Variants of an antibody Fv against an IRF tryptophan pentad repeat protein

The target was an IRF tryptophan pentad repeat domain-containing protein from Euteleostomi.

Target sequence: MSGSSGNGKLRQWLIEQVDTGKYPGLVWEDRERTVFHIPWKHAGKQDYNRDEDAALFKAWALFKGKYREGIDKPDPPTWKTRLRCALNKSSDFEELVGRSQLDVSEPFKVYRVIPDGTKREICIYIYIYIYIYIYIYKLR

Starting antibody Fv: VH: QVQLVQSGAEVKKPGASVKVSCKASGYTFTGYAIHWVRQAPGQGLEWMGRISPYSGNAKYAPRLQDRVTMTRDTSTSTVYMELSSLRSEDTAVYYCARFWTPKDLYWGQGTTVTVSS VL: DVVMTQSPLSLPVTLGQPASISCKSSQSLQDRSGYSSLNWFQQRPGQSPRRLIYEASKLDSGVPDRFSGSGSGTDFTLKISRVEAEDVGVYYCMQYNGSLYTFGQGTRLEIK

A model of the two together, with the target as the first chain:
């Protein structure tokens, strides 16, 4: 399965995870599915539960083949870091920092899904063609 | 049902301090930041700052940061806003609010603070 | 440090006619997808404020569709297509692009 113009597989995979409703707190904010919340509890919190709070990060590690159940040693901090880095490098997601709440008992980040890069690329080509036509017209 | 219930009206003299309380119920108190907004008579809304009931950490509007202190008591699910060195310009209705977008935005009923000599 | 400037500050409108309120920010509120971190609030006489619009153009639940928001970046507009008696009140824009929030000065809508 192909991902975005950025990091291949993250866009489609993460959107699918939000759509399933499988992970508590991983939810769409809007019916248009443009903004979602992602749980972001720190492992040092008193009420941290690895099986619940690291589940999404584990799923990403499994999907990417970076963790094999029953073979590799569980490493939740690494799983979280991988997803964090993937989100930070992604051209498909932008954190809405003013709406993220990390200093609360159930912390979460808020992300917007950026429109598909293919649509933007097509608009750029059309803009370039219009510019070229205008330039040529002016030279006449 | 989410409720934010504020303390009663206050009359203060210039130079004094006021401490307004906001008791939360109907949700997990530590799960959401609480904001304070004030409105002077005939004037617009002014954001004063916010507090995390989880950590007690606060962010204040720069115009007020030298005079405002926000605290909380998790055992009573209550946040407090204290404004010191009161002036007549501080006469206002003070609201606490839980700002969550896009759904569930809740306001307290407001607390009138009057500063007069 | 983001300053929000509304115009007009007073808006008398004939019942049934359209109304338009402008809000300008001193800094861009726009994200990479083109959405802007701007709310519109309505405060009816004697009531707490209520949100009408979020993200500059998205209508909040239960708000009549005669209200609409538009604009991006630094320039925003709230429109009421047909003003009704219940629309009397003060309207505020508010930016939430970051850790500090700010309100516009408000626009008082009255029926003339």

All statements about binding rest on the assessment of predicted interfaces, so structures and outcomes alike were computed rather than measured.

The first trial put histidine in place of heavy Ser55 in CDR-H2 (numbering runs sequentially along each chain). The variant was predicted to bind worse than its parent, the best design at the time. The serine had formed a hydrogen bond with Asp103, in a loop of the target. The histidine variant could not be placed reliably, so its contacts were unknown, but a rigid ring may have been unable to reproduce the geometry of that bond.

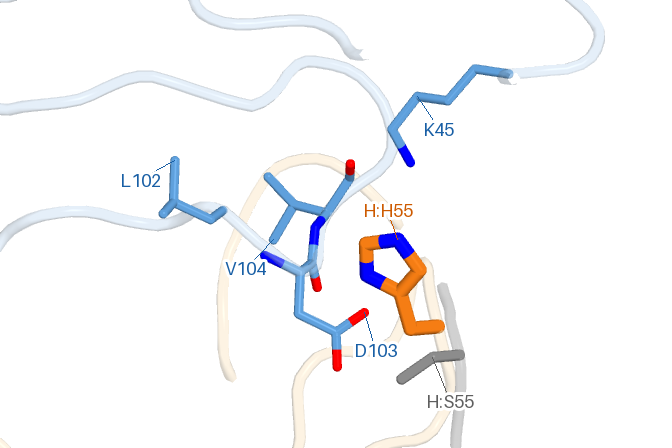
Histidine (orange) in place of heavy Ser55 (gray) is overlaid on the parent's pose, with target Lys45, Leu102, Asp103 and Val104 in blue. Dashes in these pictures mark polar contacts in a single prediction; the discussion ignores those that don't recur across predictions.

Lysine in place of light Ser33, in CDR-L1, was expected to reduce affinity and was set aside. The serine had hydrogen-bonded to target Arg112 and rested against that residue, Ile114 and Pro115. No dependable model of the new complex emerged, although a long, positive side chain beside an arginine could plausibly cause both crowding and repulsion.

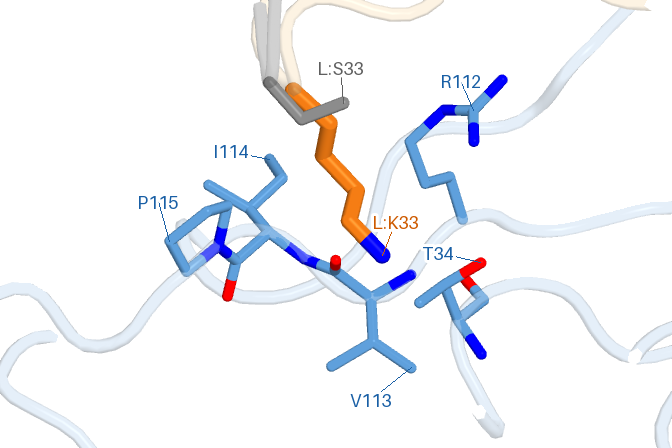
Lysine in place of light Ser33 is overlaid on the parent's pose near target Arg112, Ile114 and Pro115.

The third trial, arginine in place of heavy Ser52 in CDR-H2, gave a predicted loss. Ser52 had lain against target Asp103 and made a hydrogen bond to its backbone. The variant's binding mode was uncertain, but such a close approach to the target's main chain probably left little room for arginine, however complementary its charge.

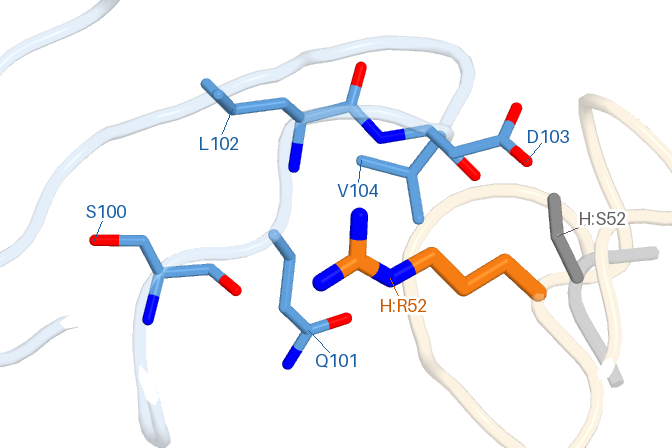
Arginine in place of heavy Ser52 is shown on the parent's pose beside target residues Ser100 to Val104.

Aspartate in place of the same heavy Ser52 was predicted to be deleterious, and the starting design remained the parent. Again the complex could not be modelled with confidence. Aspartate is much shorter than arginine, but it would have brought a negative charge next to target Asp103. Together, the two trials suggested a preference for a small, uncharged residue here.

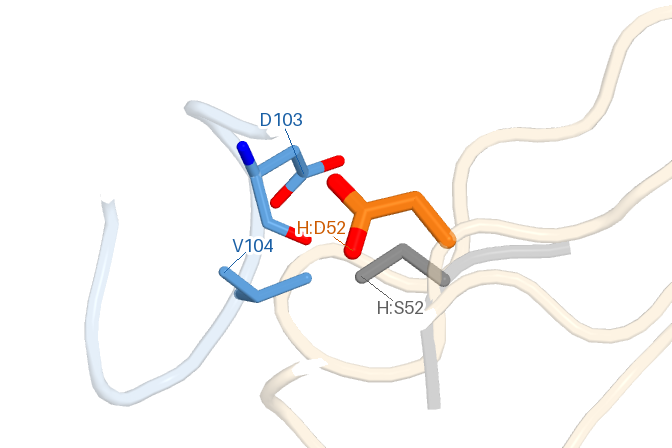
Aspartate in place of heavy Ser52 is shown on the parent's pose with target Asp103 and Val104.

Arginine in place of heavy Gly31, in CDR-H1, was expected to enhance affinity, and this variant became the parent. Glycine had only grazed target Gln101, Val104 and Ser105, whereas arginine lay against Glu106. Heavy Trp100, in CDR-H3, also gained contact with target Phe108. The added surface and a positive charge near an acidic residue may both have helped, although no salt bridge to Glu106 appeared.

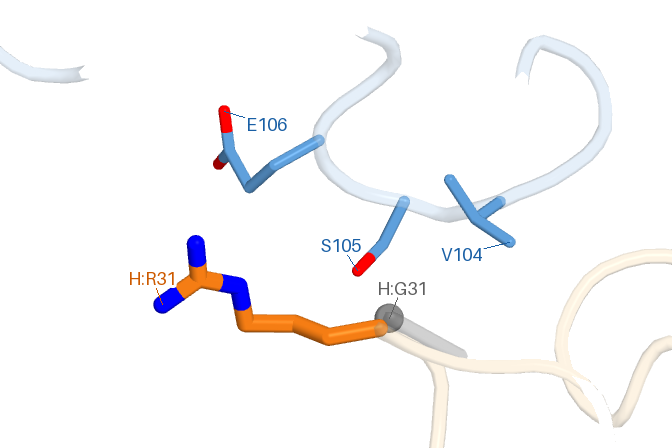
Arginine in place of heavy Gly31 is drawn with target Val104, Ser105 and Glu106.

With tyrosine in place of heavy Arg31, the antibody was predicted to bind worse, so arginine stayed. Both side chains packed against target Glu106, which suggested that charge or flexibility mattered beyond contact alone. Heavy Trp100 also exchanged its contacts with target His37 and Phe108 for one with Arg99, but the part played by that shift was unclear.

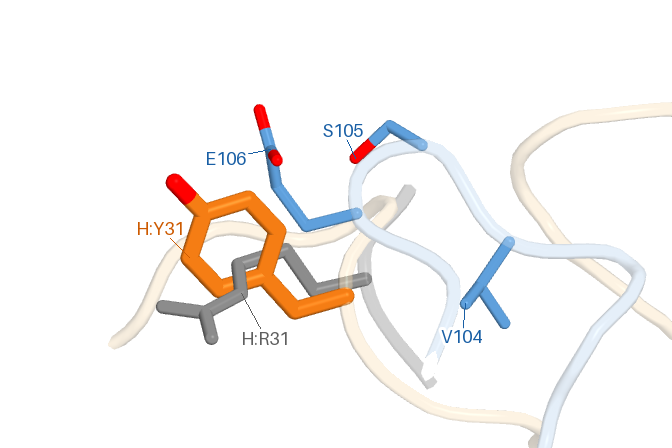
Tyrosine in place of heavy Arg31 appears beside target Val104, Ser105 and Glu106.

The seventh trial put tyrosine in place of heavy Ala33, in CDR-H1, and the predicted gain was carried forward. Alanine had offered only a hydrogen bond from its backbone to target Gln101. Tyrosine kept that bond, packed against Gln101, Asp103 and Val104, and added hydrogen bonds to the backbone of Leu102 and Asp103. It probably suited this target loop because its ring could cover the surface while its hydroxyl engaged main-chain groups, which loops often leave available.

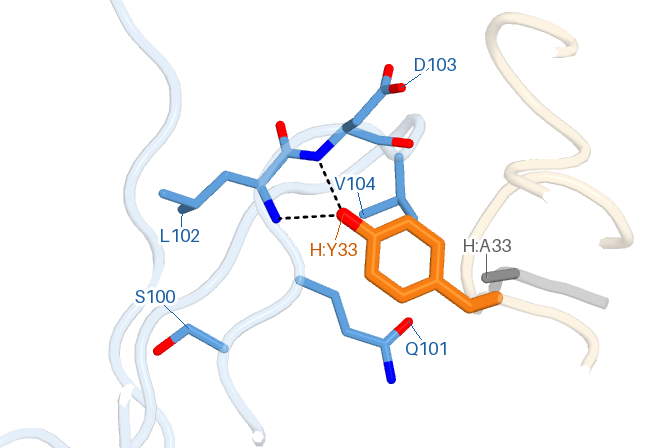
Tyrosine in place of heavy Ala33 is shown with target residues Ser100 to Val104.

Alanine in place of light Ser33 was predicted to be beneficial and joined the parent. By this stage the serine no longer showed its original hydrogen bond to target Arg112 and packed only against Ile114. Alanine packed against both, and neighbouring light Arg32 also reached target Ile114, though light Glu55 came near the like charge of target Glu29. A methyl group may have fitted better than a hydroxyl that had to shed water without gaining a partner on the target.

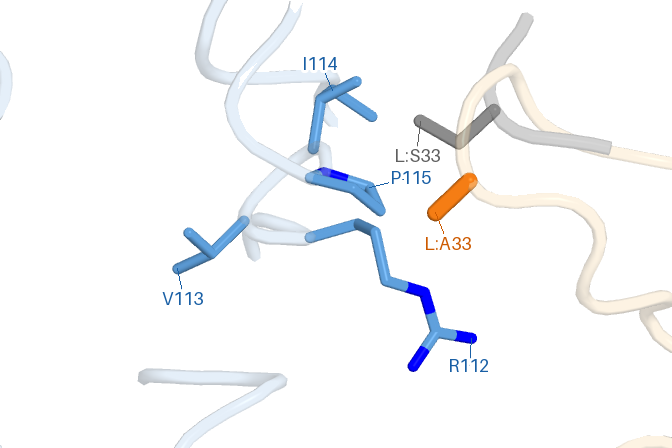
Alanine in place of light Ser33 is drawn near target Arg112, Ile114 and Pro115, with the earlier antibody overlaid on the new pose.

Arginine in place of light Ser99, in CDR-L3, was predicted to be neutral and was not adopted. Neither residue made a consistent contact with the target, which probably explained why so large a difference in size and charge went unfelt.

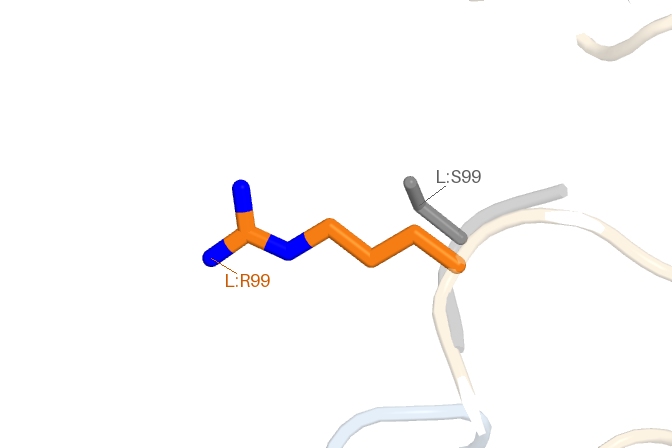
Arginine in place of light Ser99 is shown with no target residue near enough to draw.

Phenylalanine in place of heavy Tyr32, in CDR-H1, left predicted affinity about the same, and the parent kept its tyrosine. Either ring lay against Phe108, on a strand of the target. The contact therefore seemed to need no help from the hydroxyl.

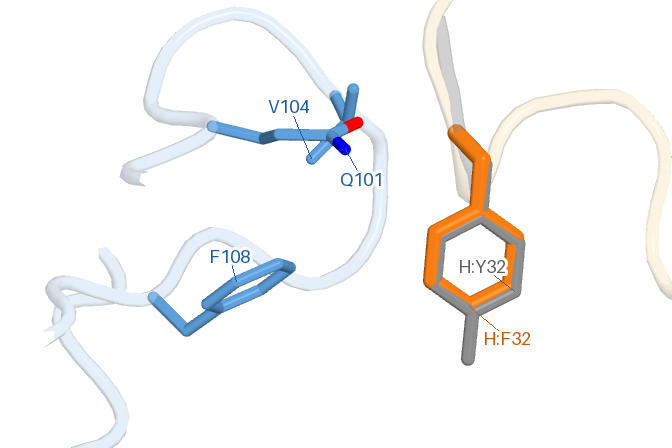
Phenylalanine in place of heavy Tyr32 appears with target Gln101, Val104 and Phe108.

The eleventh trial, phenylalanine in place of heavy Tyr54 in CDR-H2, brought no clear predicted gain or loss and was not retained. Removing the hydroxyl cost a hydrogen bond to target Lys45, but the ring now packed against that lysine and still covered Asp103, Val104 and Ser105. Either the bond contributed little or the new packing made up for it.

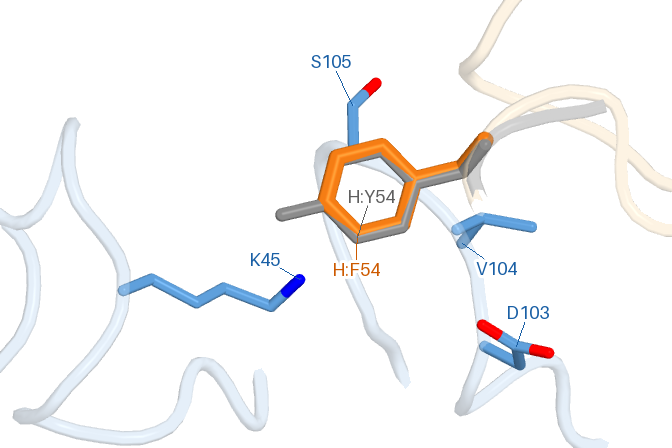
Phenylalanine in place of heavy Tyr54 is drawn among target Lys45, Asp103, Val104 and Ser105.

A variant with lysine in place of heavy Ser55 was predicted to bind about as well as the parent, which stood unchanged. The hydrogen bond to target Asp103 gave way to a salt bridge and packing, and heavy Asn57 also settled against that aspartate. The cost of ordering and desolvating a flexible lysine may have cancelled these additions. Since lysine was tolerated, the earlier predicted loss with histidine was unlikely to reflect size alone.

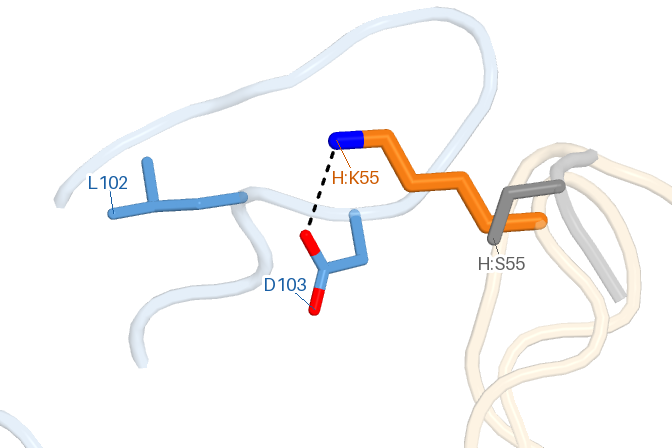
Lysine in place of heavy Ser55 is shown beside target Leu102 and Asp103.

Lysine in place of light Ala33 produced a large predicted loss and was discarded. It kept alanine's contact with target Ile114 but lost the one with Arg112. Light Glu55 no longer lay close to target Glu29, yet any relief from that repulsion was evidently insufficient. As in the second trial, a likely cause was a long, positive side chain in a confined spot next to the target's arginine.

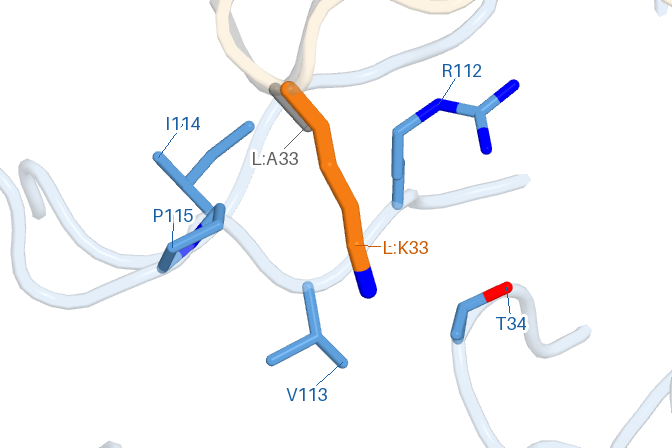
Lysine in place of light Ala33 appears with target Thr34, Arg112, Ile114 and Pro115.

Lysine in place of heavy Asn57, in CDR-H2, was expected to have little effect on affinity, and asparagine was retained. The asparagine had hydrogen-bonded to target Asp103, which lysine scarcely reached, while heavy Tyr54 gained packing against target Lys45. The lost bond may have been dispensable because several other heavy-chain residues engaged the same aspartate.

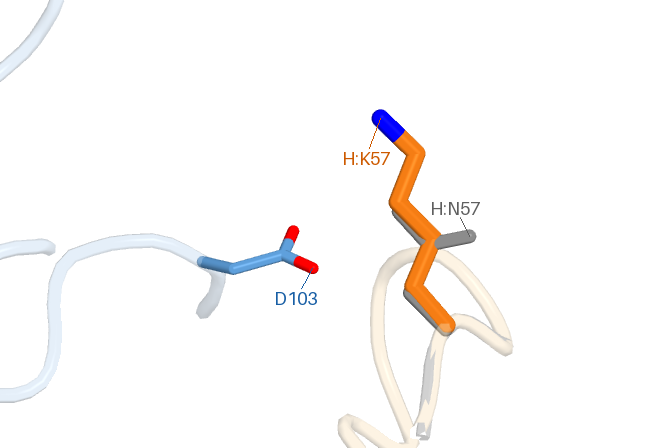
Lysine in place of heavy Asn57 is drawn with target Asp103.

The fifteenth trial put tyrosine in place of light Arg32, in CDR-L1, a change predicted to be deleterious and not carried forward. Arginine had formed a salt bridge with target Glu94 and a hydrogen bond to the backbone of Phe93, both on a strand. Tyrosine lost these, although it kept the bond from its own backbone to Glu94 and the packing against Glu94 and Ile114. It also reached target Lys119 and Ile122, but the broader contact apparently could not replace arginine's polar interactions.

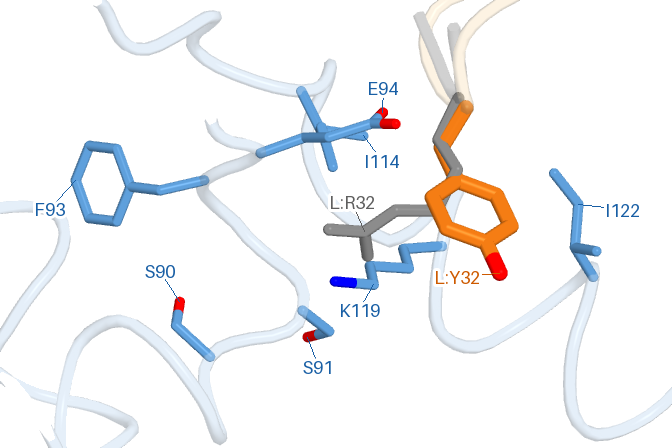
Tyrosine in place of light Arg32 is shown with target Phe93, Glu94, Ile114, Lys119 and Ile122.

Glycine in place of heavy Asn57 was predicted to be neutral, leaving the parent as it was. The hydrogen bond to target Asp103 disappeared, and only a glancing contact remained. That both a longer side chain and none at all were tolerated strengthened the inference that this bond added little.

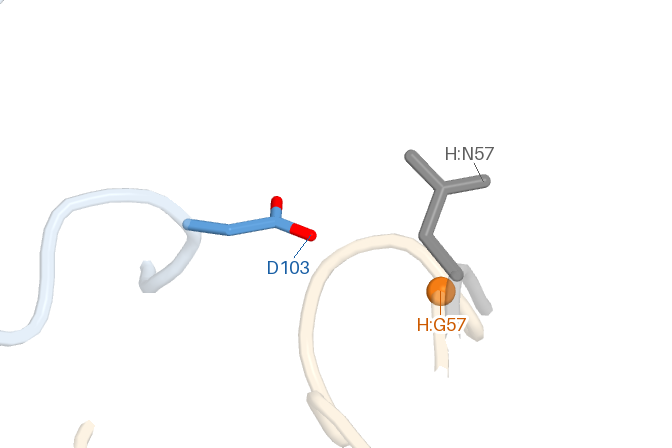
Glycine in place of heavy Asn57 appears beside target Asp103.

With proline in place of light Gly98, in CDR-L3, predicted binding was essentially unchanged, and the change was not kept. Glycine had only brushed the target's own Gly98, whereas proline formed a backbone-to-backbone hydrogen bond with it, and light Tyr101 lost its bond to that same target residue. Heavy Trp100 moved from target Arg99 to His37 and Phe108, and heavy Thr101 met target Glu29. The interface seemed to have traded one set of contacts for another of similar worth.

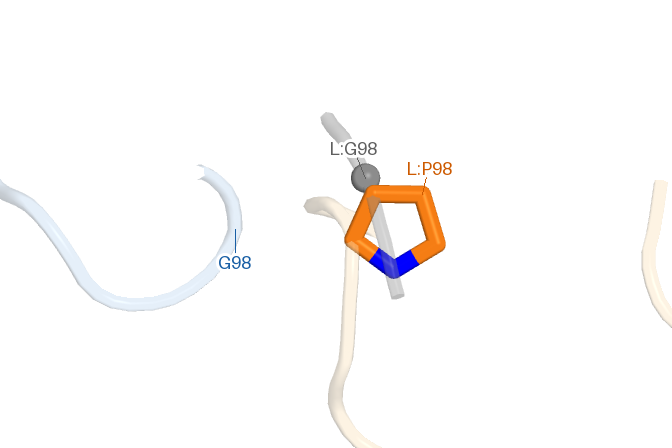
Proline in place of light Gly98 is drawn with the target's Gly98.

The best design overall was the one reached in the eighth trial, with arginine in place of heavy Gly31, tyrosine in place of heavy Ala33 and alanine in place of light Ser33. It was predicted to bind far better than the starting antibody, and its interface was modelled with confidence.

Final antibody Fv: VH: QVQLVQSGAEVKKPGASVKVSCKASGYTFTRYYIHWVRQAPGQGLEWMGRISPYSGNAKYAPRLQDRVTMTRDTSTSTVYMELSSLRSEDTAVYYCARFWTPKDLYWGQGTTVTVSS VL: DVVMTQSPLSLPVTLGQPASISCKSSQSLQDRAGYSSLNWFQQRPGQSPRRLIYEASKLDSGVPDRFSGSGSGTDFTLKISRVEAEDVGVYYCMQYNGSLYTFGQGTRLEIK

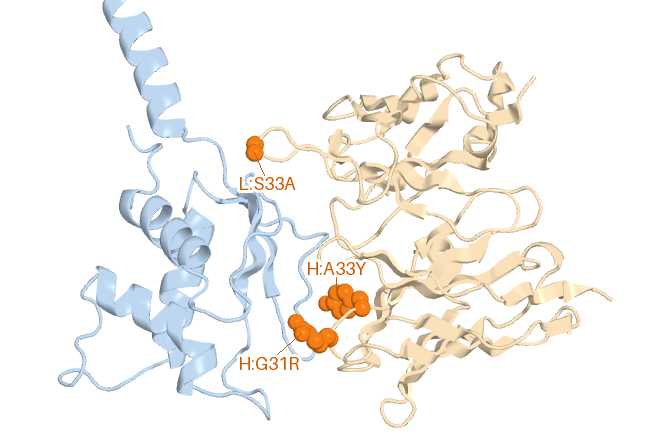
The whole final complex is shown with the target in pale blue, the antibody in pale orange and the side chains that differ from the start as orange spheres.

The predictions favored a heavy chain fitted closely to the target loop from Gln101 to Glu106. Tyrosine at heavy position 33 supplied packing and bonds to the loop's backbone, arginine at heavy 31 lay against target Glu106, and a small serine at heavy 52 suited the approach to target Asp103. Either tyrosine or phenylalanine served at heavy 32 and 54. In the light chain, the predictions favored arginine at position 32, paired with target Glu94, and alanine at 33, against target Arg112 and Ile114. Hydrogen bonds from heavy Thr30 and salt bridges from light Asp31, Glu55 and Lys58 also belonged to the modelled interface, but their importance was not tested.

The changes to avoid, by these predictions, were lysine at light 33 above all, along with arginine or aspartate at heavy 52, histidine at heavy 55, and tyrosine in place of heavy Arg31 or light Arg32. Heavy 57 and light 98 and 99 tolerated the residues tried, but offered no predicted gain.